The starting design was an 83-residue helical minibinder set against a DUF1476 domain-containing protein from Micavibrio aeruginosavorus.

Target sequence: MSNINDREKAFETKYALDQEVMFRIEARAAKLFGLWLAEQAGMSSEDASKYAAGVVSANLDEPGFEDVKRAVRPLIAEKSLPVTEHMMDTQIDHFMEIARVQITEEKK

Starting binder: NEEEEEEEIEARQFREMFSEEELPERFGKIVKRLERMSGKKLSEEEKEELWEKAKEAYEKYKDVEEFVNALIKLIAEKLRKIR

A model of the two together, with the target as the first chain:
Amino acid sequence: MSNINDREKAFETKYALDQEVMFRIEARAAKLFGLWLAEQAGMSSEDASKYAAGVVSANLDEPGFEDVKRAVRPLIAEKSLPVTEHMMDTQIDHFMEIARVQITEEKK
Amino acid sequence: NEEEEEEEIEARQFREMFSEEELPERFGKIVKRLERMSGKKLSEEEKEELWEKAKEAYEKYKDVEEFVNALIKLIAEKLRKIR
Repeated sequence: MSNINDREKAFETKYALDQEVMFRIEARAAKLFGLWLAEQAGMSSEDASKYAAGVVSANLDEPGFEDVKRAVRPLIAEKSLPVTEHMMDTQIDHFMEIARVQITEEKK
Repeated sequence: NEEEEEEEIEARQFREMFSEEELPERFGKIVKRLERMSGKKLSEEEKEELWEKAKEAYEKYKDVEEFVNALIKLIAEKLRKIR
């Protein structure tokens, strides 16, 4: 039985991160994932920014990315994007690593 | 000038995506999540103090993720002091 919460716990343990840092990493990753998906949909820069902001907002309630994935599925279906569940998970993992570096290496 | 126009456009876009009317709900979501994660509870007075700071931050930021990031840090700092 796997779920998004198990992935986040493994990530947290691997990097010995506290709860605040994890939330900040998730919010940044949600932004980056939203921007990536907007690019797949052919959005303008302005529309991509608006879309990504909505994805960040979707991440606010619960740890993990279930709310985010639920929020983006309508776009994938509407535009018939070639984005699978596996691709979403892969991209989320990718952006979590990028976000971790960005957040943990900030000087202030 | 162009720099001032870009900042004004960014601020307008930010407020469209994270409106002032939605701010209380969004703030509450962040507080609830951090309370659940920490196992601690903020008093109503503590939430009111943070809310005033959140309103100040809302006026300064032009990006939703940067604003959310700032709020998370602010609220988490307060939660750490309760112990």

The binder's second and fourth helices made most of the interface. Its I30, L34, V68 and I72 covered a hydrophobic patch formed by target F23 and L60, ringed by polar and charged contacts. The first helix reached target E46, K50 and A53.

All structures and binding outcomes here were computational predictions, not measured results. Each variant was built on and compared with the reference, meaning the best design up to that point.

## Variant 1: position 69

N to H at position 69 was disfavored by the calculation. On the binder's fourth helix, asparagine had hydrogen-bonded to the side chain of target R24. Histidine bonded to that residue's backbone instead, which may have been a poor trade, though several second-helix contacts also disappeared. The starting design remained the reference.

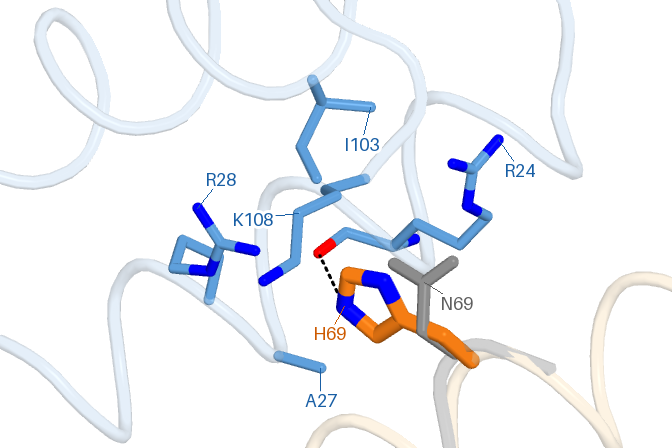
N to H at position 69 near target R24, A27 and R28, with the old side chain gray, the new one orange and target residues blue. Here and below, any dashes link polar atoms that lie close in one sampled model; the text follows the consensus of the predictions, so the two can differ.

## Variant 2: position 80

R to Y at position 80 brought a large predicted loss. Near the end of the fourth helix, arginine had formed a salt bridge with target E20, whereas tyrosine rested against target A16. A neutral ring touching a small alanine was probably no substitute for the charge pair.

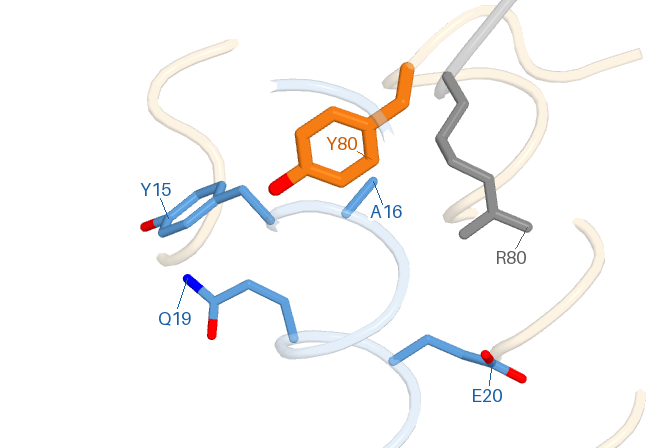
R to Y at position 80, with target A16, Q19 and E20.

## Variant 3: positions 33, 37 and 65

The combination of R to L at position 33, M to Y at position 37 and E to W at position 65 was disfavored by the calculation. In the second helix, leucine preserved arginine's packing against target F23, E62 and P63, but gave up its salt bridge to E26 and its hydrogen bonds to the backbone of N59 and E62. Tyrosine added contact with target P63. Tryptophan reached target A27 and I103 at the cost of a salt bridge to R28. The extra packing apparently did not repay the polar losses, though no single mutation could be blamed.

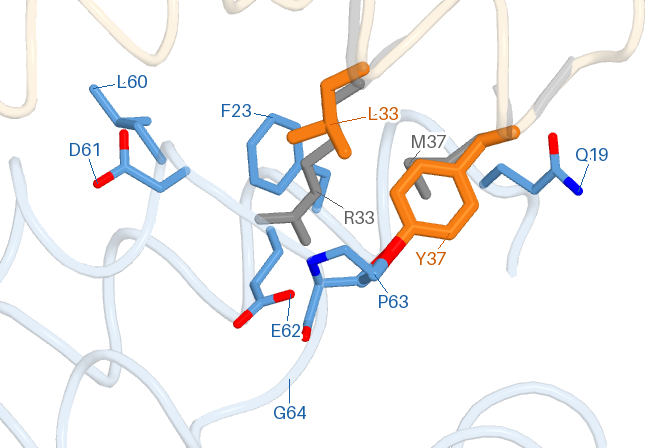
R to L at position 33 and M to Y at position 37, with target Q19, F23, E62 and P63.

## Variant 4: position 68

V to H at position 68 gave a predicted loss. This fourth-helix valine had sat against target L60, while histidine only grazed target V56, S57 and L60. A larger, polar ring seemed less suited to this mostly nonpolar spot than a compact hydrocarbon.

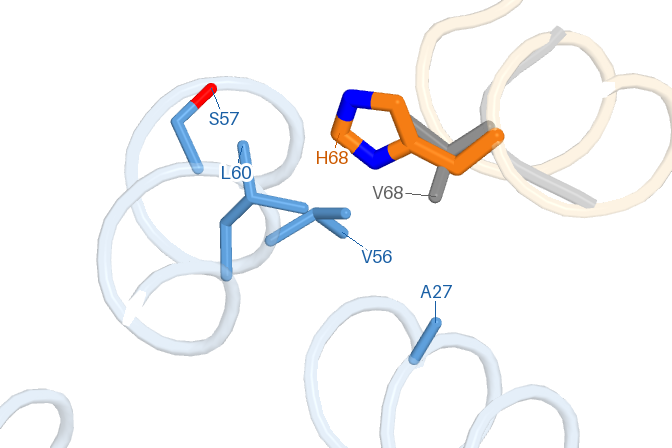
V to H at position 68, with target V56, S57 and L60.

## Variant 5: positions 29, 65 and 76

Together, K to R at position 29, E to D at position 65 and A to V at position 76 were disfavored by the calculation. Arginine retained the salt bridge to target D61 and also reached L60 and the backbone of S57. Aspartate paired with target K31 as well as R28, and valine lay against target E20 as alanine had. Although binder Q13 lost its hydrogen bond to target E46, the contacts mostly looked richer and did not explain the result.

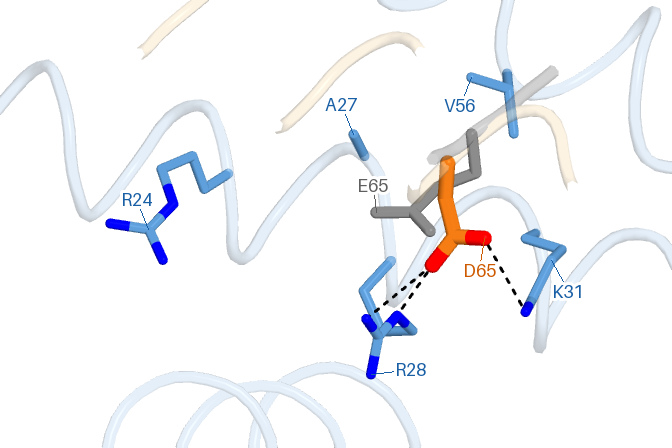
E to D at position 65, with target R28 and K31.

## Variant 6: position 36

R to T at position 36 left the prediction essentially unchanged. The second-helix arginine had donated a hydrogen bond to the backbone of target D61, and threonine made no lasting contact, suggesting that this bond contributed little. The mutation was not carried forward.

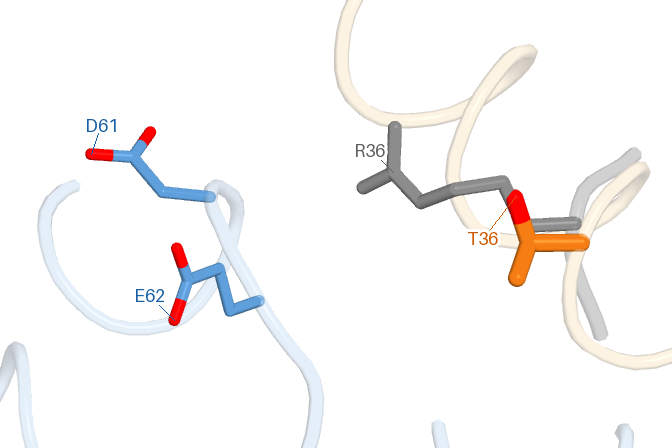
R to T at position 36, with target D61 and E62.

## Variant 7: position 33

R to W at position 33 was strongly disfavored by the calculation. Arginine had lain along target F23 while bonding to E26 and the nearby backbone. With tryptophan, the binder could not be placed reliably, so no new contacts could be read. A rigid, uncharged ring presumably could not reproduce arginine's mix of reach, charge and hydrogen bonding.

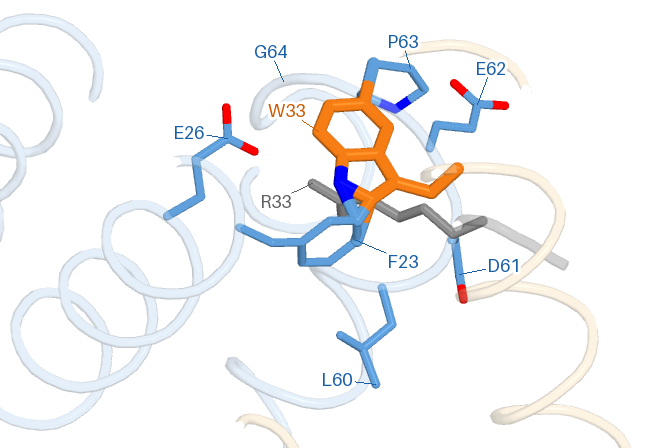
R to W at position 33, with target F23, E26, E62 and P63.

## Variant 8: position 69

N to Q at position 69 produced a predicted gain. Glutamine kept asparagine's hydrogen bond to the side chain of target R24 and also bonded to its backbone. The extra methylene probably gave the amide the reach to do so. Although binder V64 lost touch with target V56, this variant became the reference.

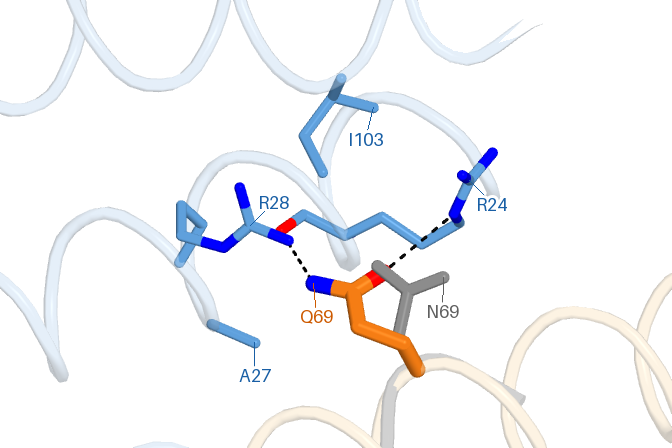
N to Q at position 69, with target R24, A27 and R28.

## Variant 9: positions 64, 72 and 80

V to S at position 64, I to L at position 72 and R to K at position 80 added up to a large predicted loss. All lay on the fourth helix. Serine gave up valine's contact with target A53, leucine stayed against target F23 and R24, and lysine only brushed target E20, where arginine had made a salt bridge. The binder also shifted on the target. The lost packing and charge pair were plausible causes, but their effects could not be separated.

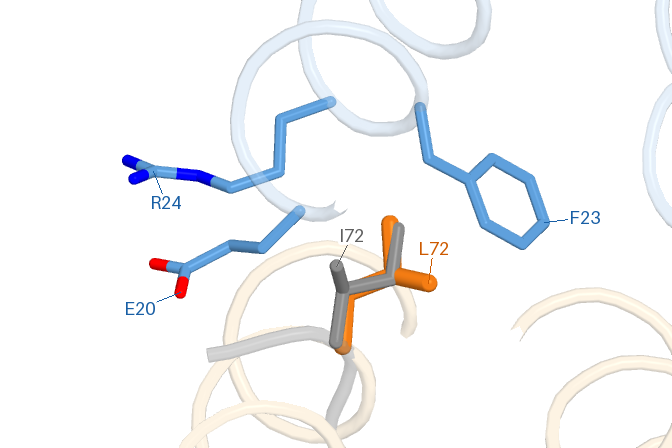
I to L at position 72, with target E20, F23 and R24.

## Variant 10: positions 33, 64 and 73

When R to M at position 33 was combined with V to L at position 64 and K to Q at position 73, the calculation strongly disfavored the result. Leucine added contact with target V56, and glutamine removed a positive charge beside target R24, both reasonable on paper. Methionine, however, kept only arginine's packing, without the bonds to target E26 and the backbone. Binder R26, K29 and I30 lost contacts too. A loosened second helix was a likely explanation, though the variant did not isolate it.

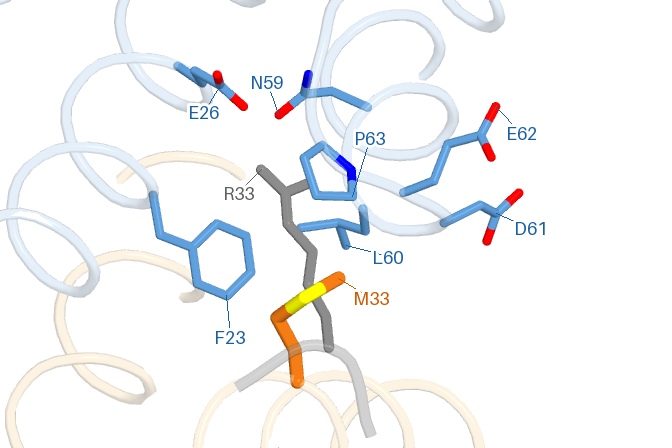
R to M at position 33, with target F23, E26, N59 and E62.

## Variant 11: position 69

Q to T at position 69 led to a large predicted loss. Threonine still touched target R24 but no longer hydrogen-bonded to it, probably because it was too short. Read alongside asparagine, histidine and glutamine, this suggested that the position depended on how fully it bonded to R24.

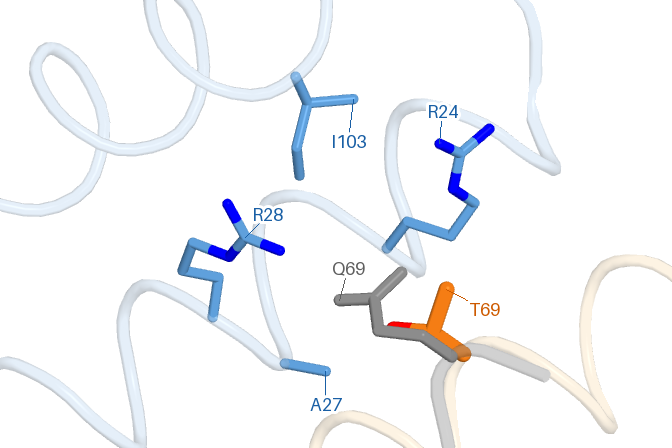
Q to T at position 69, with target R24, A27 and R28.

## Variant 12: position 72

I to K at position 72 was heavily disfavored by the calculation. Isoleucine had nestled against target F23 and R24. Lysine left R24 to form a salt bridge with target E26 and hydrogen bonds with N59. The binder moved, and its I30 came away from target F23. The new bonds seemingly could not offset placing a charge in the hydrophobic center.

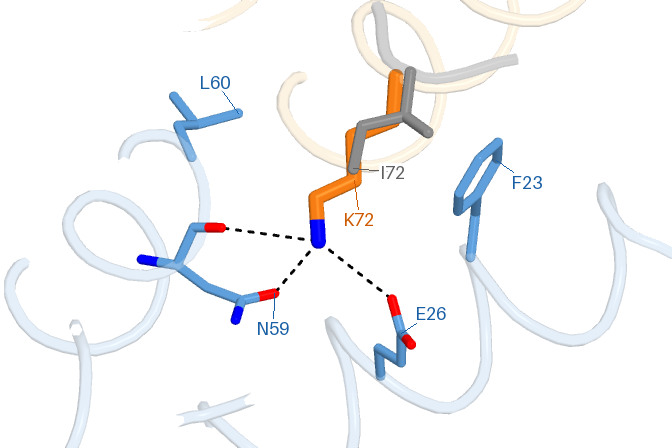
I to K at position 72, with the old binder laid onto the new pose beside target F23, E26 and N59.

## Variant 13: position 37

M to G at position 37 was favored by the calculation. In the reference, this second-helix methionine lay against target Q19 and F23, whereas glycine hardly reached Q19. Reduced contact did not explain the gain, although relief of crowding was one possibility. The new reference carried G37 along with Q69.

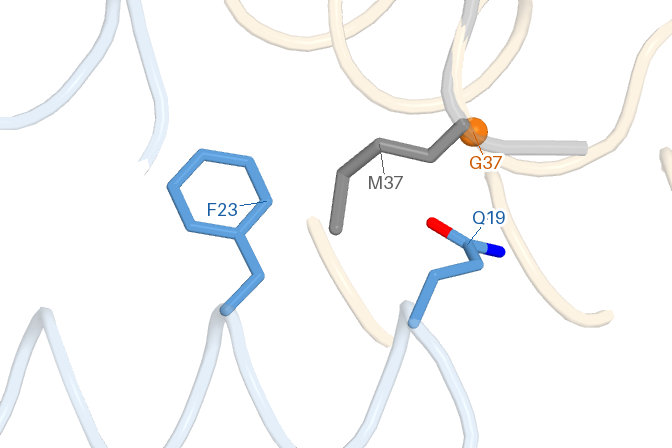
M to G at position 37, with target Q19 and F23.

## Variant 14: positions 1, 13 and 48

N to S at position 1, Q to I at position 13 and E to K at position 48 together yielded a predicted gain. In the first helix, isoleucine gave up glutamine's hydrogen bond to target E46 but lay against both E46 and K50, whose hydrocarbon stems can accommodate a nonpolar neighbor. Binder positions 1 and 48 had no stable target contact before or after, yet indirect effects could not be excluded. All three mutations entered the reference.

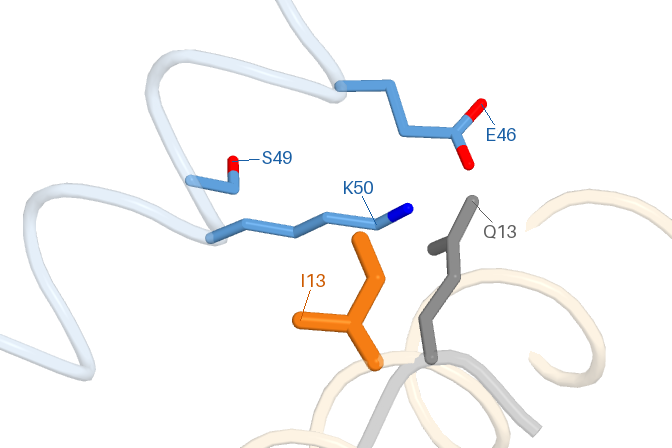
Q to I at position 13, with target E46, S49 and K50.

## Variant 15: position 55

K to E at position 55 was about neutral in the calculation. Neither side chain engaged the target from this third-helix site, which probably explained why reversing the charge mattered so little. The reference kept its lysine.

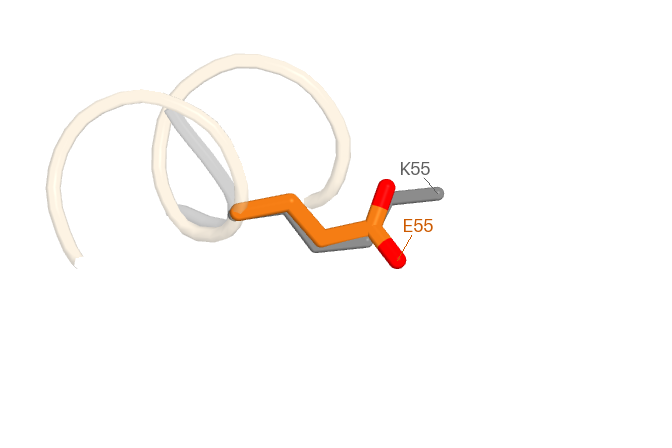
K to E at position 55, with no target residue near enough to draw.

## Variant 16: position 76

A to I at position 76 resulted in a predicted loss. Both side chains met target E20 from the fourth helix. Elsewhere, binder R26 and I30 lost contact with target L60, while binder K29, R33 and L34 gained interactions. The added bulk may have disturbed the seating of the helices, but the contacts gave no clear answer.

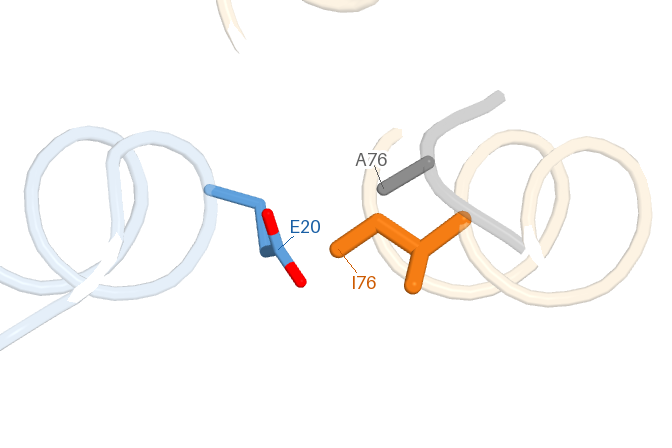
A to I at position 76, with target E20.

## What the predictions favored

The best design was variant 14, a large predicted gain over the start with a confidently modelled interface. It carried the new residues S1, I13, G37, K48 and Q69.

Final binder: SEEEEEEEIEARIFREMFSEEELPERFGKIVKRLERGSGKKLSEEEKKELWEKAKEAYEKYKDVEEFVQALIKLIAEKLRKIR

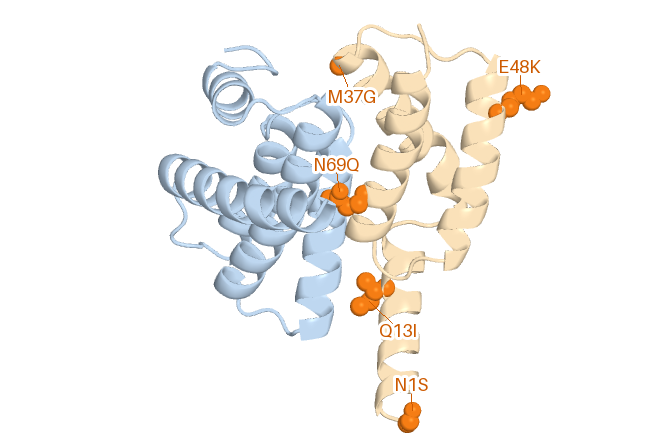
The final complex, with the target pale blue, the binder pale orange and side chains that differ from the start as orange spheres.

The predictions favored a nonpolar center over target F23 and L60, supplied by binder I30, L34, V68 and I72. Around it, they favored polar side chains with enough reach: arginine at position 33 for target E26 and the nearby backbone, glutamine at 69 for target R24, and arginine at 80 for target E20. Binder D63 and E65 paired with target K31 and R28, and binder V64 covered target A53 and V56, though none was tested alone.

Small residues fared better at binder positions 37 and 76, while isoleucine at 13 was favored only as part of a group. Positions 36 and 55 tolerated the changes tried. The changes to avoid, by these predictions, were putting polar or charged side chains in the center, adding bulk at position 76, and trading the polar bonds at positions 33, 69 and 80 for packing alone.